The starting design is a nanobody set against the strands and neighbouring loops of a CesT family type III secretion system chaperone from Mailhella. All structures and binding changes here are computed predictions, not observations.

Target: MLEHEIEAFGRRIGLESLSFSPEGLVRLDIANIGSFYLEKAEDNGRGEILAYLSAPLPEHDTAAVRRLLALCDYRRGLPMPLAAGFFSGRGMLLTRMEEEKVTAASLENALRFLADLMHGA

Starting binder: QVQLVQSGGGLVQAGGSLRLSCAASVRIRRLFIVGWYRQAPGKQRELVADIIGREEIRYADSGKGRFTISRDNAKNTVYLQMNRLKPEDTAVYYCHAVYFRDRFEEAWGQGTQVTVSS

Backbone model:
């Protein structure tokens, strides 16, 4: 069950009672990484989980903004789907998963994937 | 395609108040970022306030302590309450949203004039 996997993911990162809000959102503020979100969505009638990370990125740092937006170059062969955006002085990275395939491990992998890309690992 | 329709604005004397409204064509809870920008004649468009991730609120220094951003999910509407207005607040105010469908996209409202007379 999705909610069980969310709770298990929370425990793997040191939280006891992680759950979706009534609006269908999980939010985590992670020091030195950013704000990580899980959101329930649908794609063609199938349940989907959007996982995304938002972090401050100064607008005047044009090289960093260009690097962020270039991460979606399809030639990179990424292990997960990726969307990137830059809005209001924040960089945004998003991946998506089929709800029925979500596990605590896949959520942790999504967090690491987005965090590594956002911060240049 | 998300549509943002603005209302409110107008002429007010310095020290007065105005409330701007922005109605979205989708549920507001589906917007990753929603907020307000403004542009005075001859100046660049600048952030006024936004709500990020449905909970994090940012205010630009120019309006901090005087402006309040809020939202009403039932009405699919975001508000900017502007108090103690100054002539320097005179600008066209734009509603702005960021959302995701197949990619990150943004939408802008049509703009509303706010004029603060001394």
């Amino acid at each position: 069950m999705l909610e069980h996997e969310i709770e298990a993911f929370g425990r793997r990162i040191g939280l006891e009672s992680l759950s979706f809000s009534p609006e269908g959102l999980v939010r985590l503020d992670i020091a030195n990484i950013g704000s990580f979100y899980l959101e329930k969505a649908e794609d063609n009638g199938r349940g989907e989980i959007l996982a995304y990370l938002s972090a401050p990125l100064p607008e005047h740092d044009t090289a960093a903004v260009r690097r962020l937006l270039a991460l979606c170059d399809y030639r990179r062969g990424l292990p997960m789907p990726l969307a990137a955006g830059f809005f209001s002085g924040r960089g945004m990275l998003l991946t998506r998963m089929e709800e029925e395939k979500v596990t605590a491990a896949s959520l942790e992998n999504a967090l690491r994937f987005l965090a590594d890309l956002m911060h240049g690992a | 395609q998300v549509q943002l329709v603005q209302s409110g604005g107008g002429l007010v004397q310095a020290g007065g108040s105005l409330r701007l409204s922005c109605a979205a064509s989708v549920r507001i809870r589906r917007l990753f970022i929603v907020g307000w920008y403004r542009q005075a004649p001859g100046k660049q468009r600048e952030l006024v306030a936004d709500i990020i991730g449905r909970e994090e609120i940012r205010y630009a220094d120019s309006g901090k302590g005087r402006f309040t951003i809020s939202r009403d999910n039932a009405k699919n509407t975001v508000y900017l309450q502007m108090n103690r207005l100054k002539p320097e607040d005179t600008a066209v105010y734009y509603c702005h949203a960021v959302y995701f469908r197949d990619r990150f996209e943004e939408a802008w409202g049509q703009g509303t004039q706010v004029t603060v007379s001394s």

Numbering runs sequentially along each chain, following no antibody scheme. The binder's CDR3 covers target A83, F87, M92 and L94, while CDR1 reaches target Y52 and E23. CDR2 forms salt bridges with target R27, E39 and R90. Each mutant is made from the best design so far, called the parent, and compared with it.

Q: F32I changes a CDR1 ring that rests on target Y52, M92 and L94. Does the mutant retain less predicted affinity than the parent?

A: No, it holds far more and becomes the parent. I32 keeps only target Y52, but binder I33 gains target F87, and binder R71 and D102 form salt bridges with target E23 and R96, respectively. The smaller side chain may let the binder settle better.

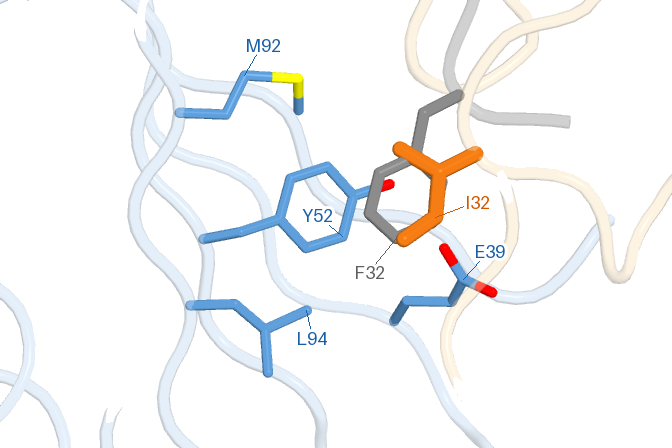
F32I beside target Y52, M92 and L94, with the old side chain gray, the new one orange and the target blue. Dashes in these pictures mark polar contacts in a single prediction; only those that persist from model to model count as bonds in the text.

Q: Binder I32 touches target Y52, and F100 in CDR3 lies against target L50, A83, L94 and R96. Is I32L with F100L harmful or helpful?

A: Neither, the prediction suggests, so the parent stays. L32 keeps its contact, L100 loses target A83, and binder D102 loses its salt bridge. Leucine seems to preserve enough hydrophobic packing.

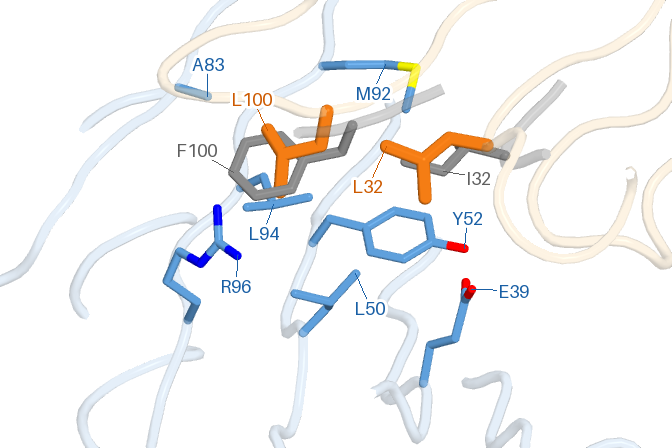
F100L and I32L among target L50, Y52, A83, L94 and R96.

Q: I32L, beside target Y52, now comes with R58N in CDR2. Binder R58 hydrogen-bonds to the backbone of target S88, near the like charge of target R90. Up, down or flat: predicted binding?

A: Far down. L32 still meets target Y52, but N58 has no lasting contact. Since the previous mutant tolerates I32L, losing the arginine is the likelier cause.

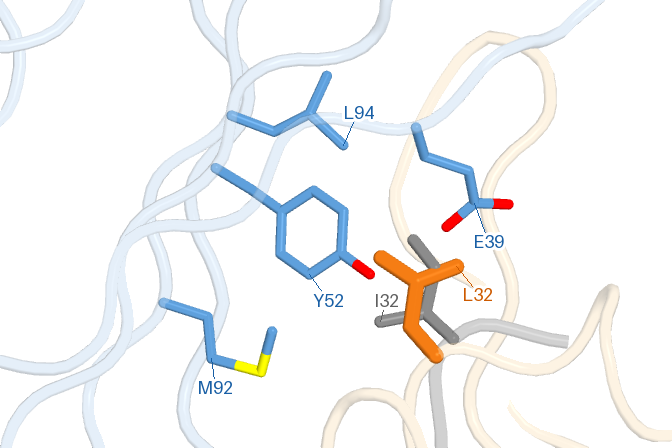
I32L with target E39, Y52, M92 and L94.

Q: I32P alters the contact with target Y52, while E56N replaces a CDR2 glutamate that pairs with target R27 and R90 and hydrogen-bonds to target Y37. Does this mutant retain less modelled affinity?

A: Yes, far less. P32 keeps target Y52 and adds target Y37, but N56 only grazes target D29, and binder R71 and D102 lose their salt bridges. Lost charge pairing or a proline-constrained loop could be responsible.

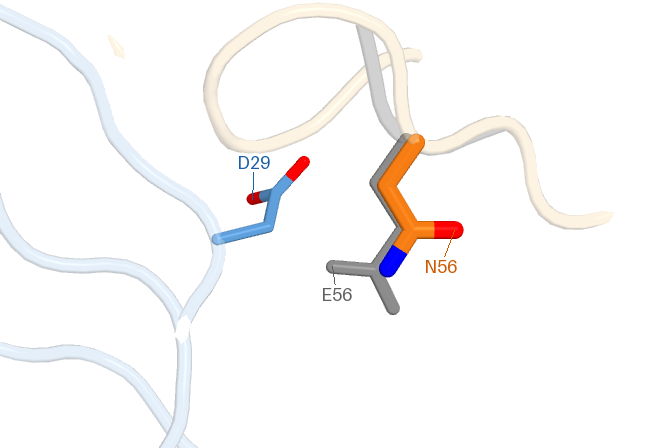
E56N near target D29, with the old binder overlaid on the new pose.

Q: R58M alone removes the binder arginine that bonds to the backbone of target S88. Is it harmful or helpful?

A: Very harmful, by prediction. M58 merely brushes target R90. The hydrogen bond, which methionine's side chain cannot donate, apparently outweighs any repulsion between the two arginines.

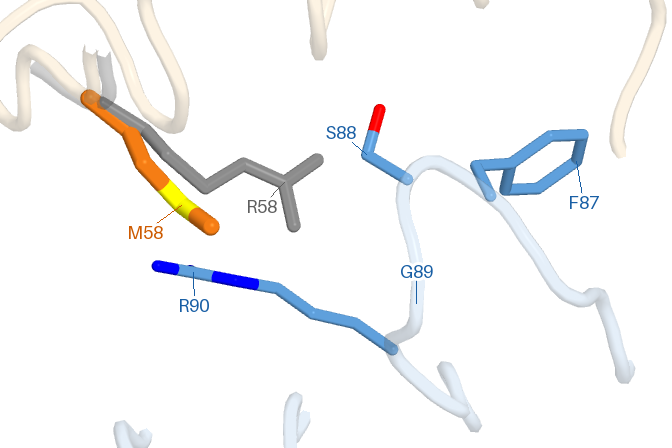
R58M beside target F87, S88, G89 and R90.

Q: Binder I33 in CDR1 sits on target F87 and M92, and E55 in CDR2 scarcely reaches target S21 and R27. Up, down or flat: computed binding after I33M and E55D?

A: Flat, and neither is kept. M33 holds target F87 but loses M92, while D55 forms a salt bridge with target R27. The changes may be minor, or may cancel.

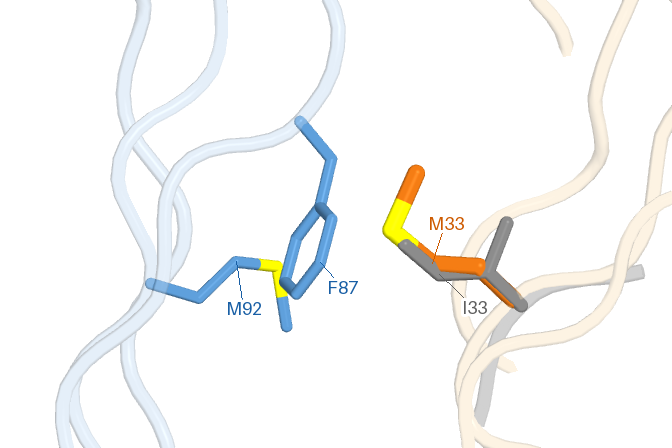
I33M with target F87 and M92.

Q: E55D alone shortens the binder acid that skims target S21 and R27. Is the mutant expected to retain less affinity?

A: No, about the same, so the parent stands. D55 again pairs with target R27, while binder R71 loses target E23. An added salt bridge need not pay, perhaps because water competes for both charges.

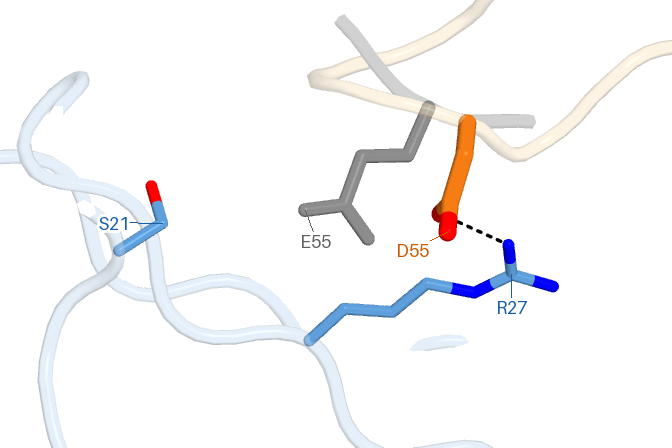
E55D near target S21 and R27.

Q: Binder G53 in CDR2 lies just within reach of target L25, Y37 and Y52, and binder F100 covers target L50, A83, L94 and R96. Is G53A with F100Y harmful or helpful?

A: Helpful, as predicted binding goes, and both carry forward. A53 now nestles against the glycine's neighbours, and Y100 keeps the ring's contacts while hydrogen-bonding to target R96. Either the methyl or the hydroxyl, or both, could explain the gain.

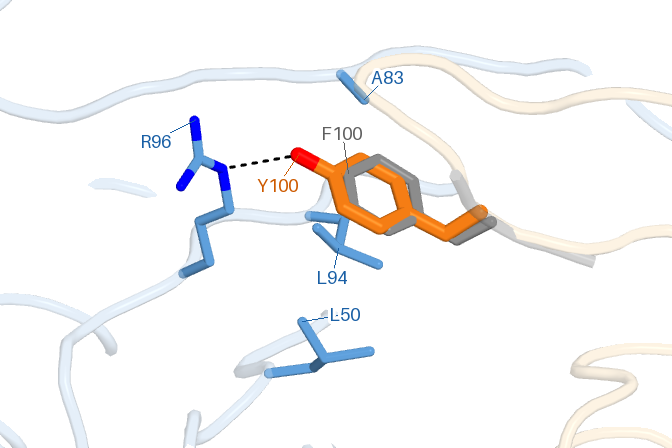
F100Y among target L50, A83, L94 and R96.

Q: Binder F104 in CDR3 lies across target A83, A84, G85, F87, M92 and L94. Up, down or flat: modelled binding after F104Y?

A: Down. Y104 touches the same residues, and binder R30 even gains a salt bridge to target D43, so the contacts do not explain it. Burying a hydroxyl on this nonpolar patch may be costly.

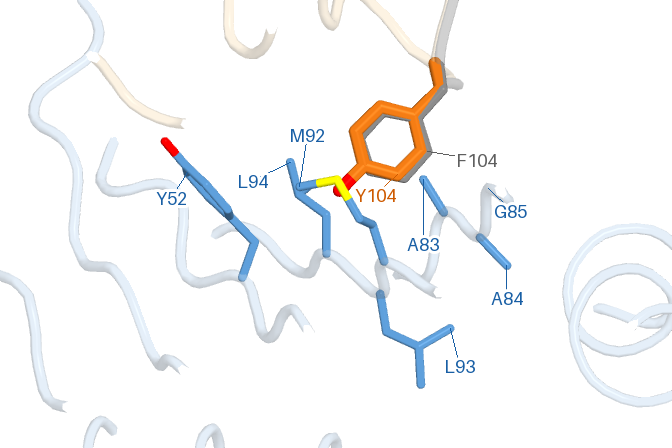
F104Y over target A83, A84, G85, M92 and L94.

Q: I52F enlarges a CDR2 residue leaning on target R90, and E105L replaces a CDR3 residue with no stable target contact. Does the mutant retain less predicted affinity?

A: No, it holds more, and both mutations join the parent. F52 spans target Y37, Y52, S54, R90 and M92, and binder D50 pairs with target R90, though binder I33 and A53 give up some packing. Fuller coverage is a plausible reason, but L105, despite finding no partner, cannot be ruled out.

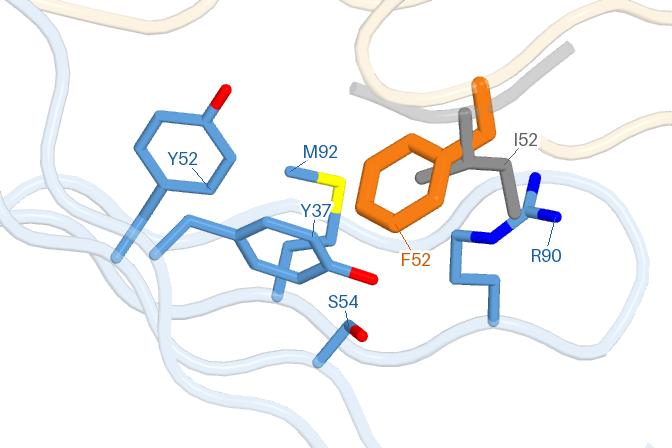
I52F among target Y37, Y52, S54, R90 and M92.

Q: Binder R29 in CDR1 pairs with target E23 and E42, and binder R58 now bonds to the backbone of target F87 and S88. Is R29Y with R58N harmful or helpful?

A: Harmful, according to the prediction. Y29 hydrogen-bonds to target E23 without the salt bridges, and N58 hardly reaches target R90. The loss fits the earlier R58 replacements, leaving the share of R29Y uncertain.

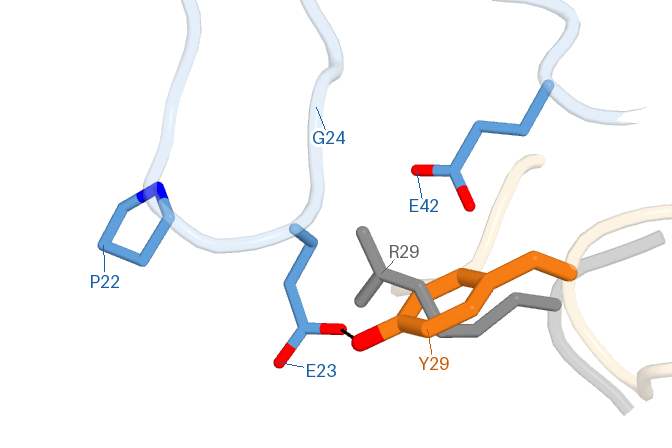
R29Y beside target P22, E23, G24 and E42.

Q: R29G removes the side chain paired with target E23 and E42, and Y100R replaces the ring on target L50, A83, L94 and R96. Up, down or flat: expected binding?

A: Down. G29 loses contact, while R100 pairs with target E39 but leaves target A83 and R96. The new salt bridge seems not to repay the combined losses.

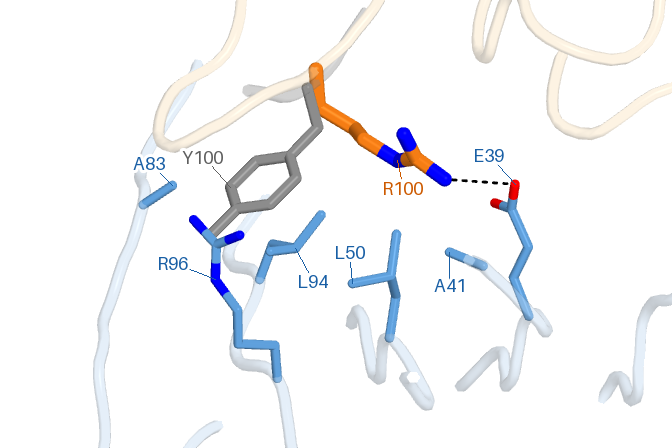
Y100R with target E39, L50, A83, L94 and R96.

Q: Binder I33 touches target F87. In CDR2, R54 pairs with target E39, rests on target L25 and bonds to the backbone of target E23. Does a mutant with I33W and R54Y retain less computed affinity?

A: Yes, far less. W33 spreads over target F87, S88, R90 and M92, and binder D50 loses its salt bridge. Y54 hydrogen-bonds to target E39 but gives up the charge pair and backbone bond. Crowding by tryptophan, loss of the arginine, or both may be to blame.

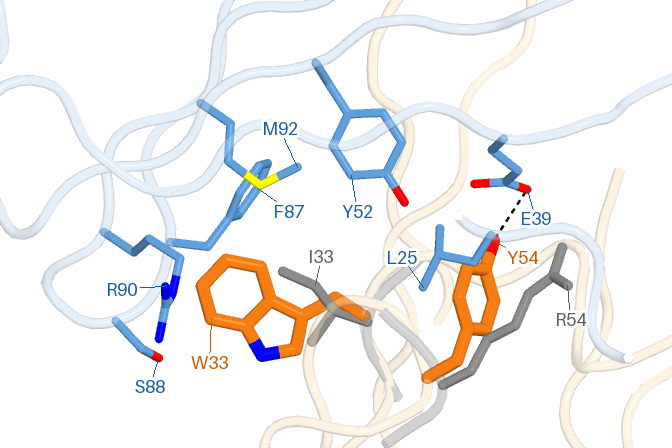
R54Y and I33W among target L25, E39, F87, S88, R90 and M92.

Q: F52L removes the binder ring spanning target Y37, Y52, S54, R90 and M92. Is it harmful or helpful?

A: Apparently neither for predicted binding, and F52 stays. L52 keeps target Y37, R90 and M92, while binder I33 and A53 regain packing. Neighbours seem to compensate, making an aromatic ring optional here.

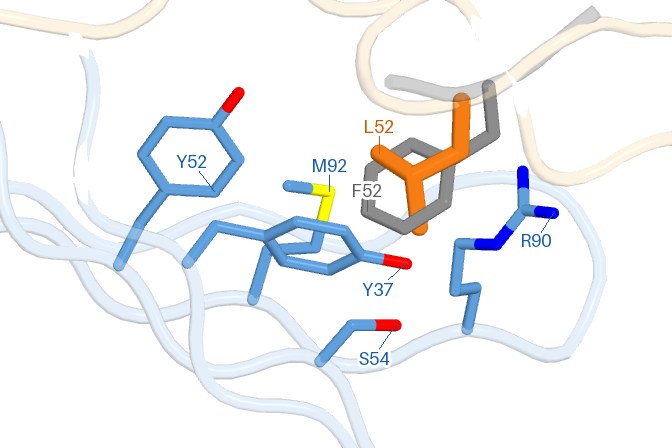
F52L among target Y37, Y52, S54, R90 and M92.

Q: The binder's own R27, in CDR1, grazes target E42. Binder E56 pairs with target R27 and hydrogen-bonds to target Y37. Up, down or flat: modelled binding after R27L and E56R?

A: Flat, leaving the parent unchanged. L27 makes no lasting contact. R56 lies near the like charge of target R27, but pairs with target D29 and hydrogen-bonds to target S35 and Y37. This mixed patch appears to offer partners for either charge.

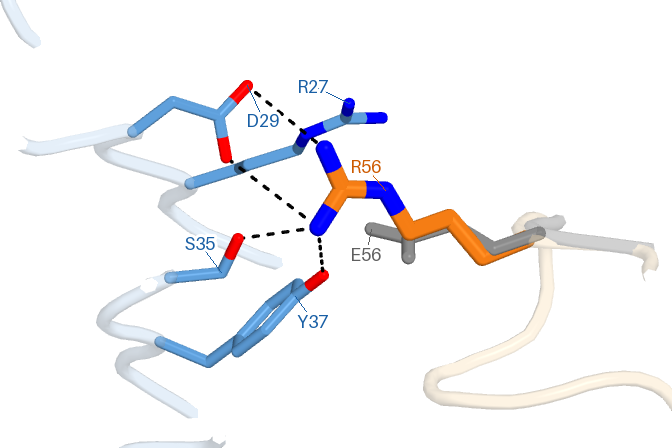
E56R with target R27, D29, S35 and Y37.

Q: R27N changes the binder residue brushing target E42, and F52D replaces the ring on target Y37, Y52, S54, R90 and M92. Does the mutant retain less predicted affinity?

A: Yes, far less. N27 has no steady partner, and D52 makes only a salt bridge with target R90. Binder R29 and R54 also lose their bonds to the backbone of target E23. Putting a charge in place of hydrophobic packing is the likelier cause, though it is not tested alone.

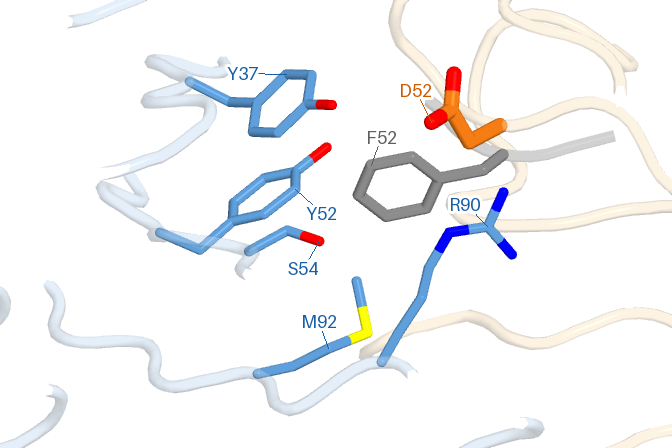
F52D among target Y37, Y52, S54, R90 and M92.

The best design overall carries F32I, I52F, G53A, F100Y and E105L. It is predicted to bind far better than the start, and its interface is modelled with confidence.

Final binder: QVQLVQSGGGLVQAGGSLRLSCAASVRIRRLIIVGWYRQAPGKQRELVADIFAREEIRYADSGKGRFTISRDNAKNTVYLQMNRLKPEDTAVYYCHAVYYRDRFLEAWGQGTQVTVSS

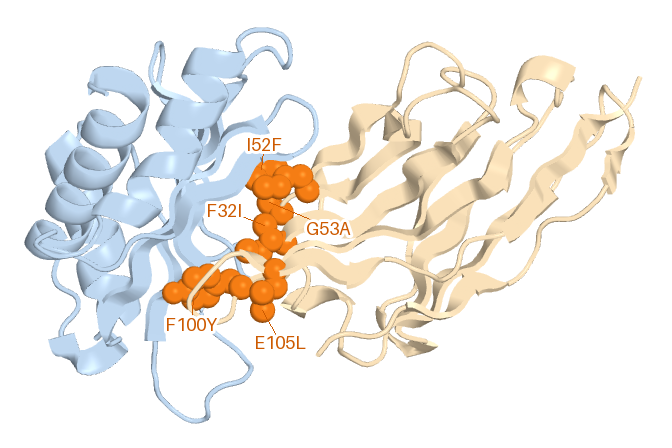
The final complex, with the target pale blue, the binder pale orange and side chains that differ from the start as orange spheres.

Against this target, the predictions favor well-sized hydrophobic side chains across the strands. Binder position 32, beside target Y52, does much better with isoleucine than phenylalanine. Position 52 takes phenylalanine or leucine against target Y37 and M92, and position 104 prefers phenylalanine to tyrosine over target A83 to G85. Alanine at 53 and tyrosine at 100 are favored together, the latter bonding to target R96.

Around that core, the predictions favor keeping polar anchors, most clearly binder R58 against the target backbone at S88. Binder R29 and R54, facing the target's acidic E23, E39 and E42, also look worth keeping, although that evidence comes from double mutants. Position 56 seems to accept a long side chain of either charge. The changes to avoid are replacing R58 or adding a hydroxyl at 104 and, less certainly, aspartate at 52, proline at 32, tryptophan at 33, asparagine at 56 and arginine at 100.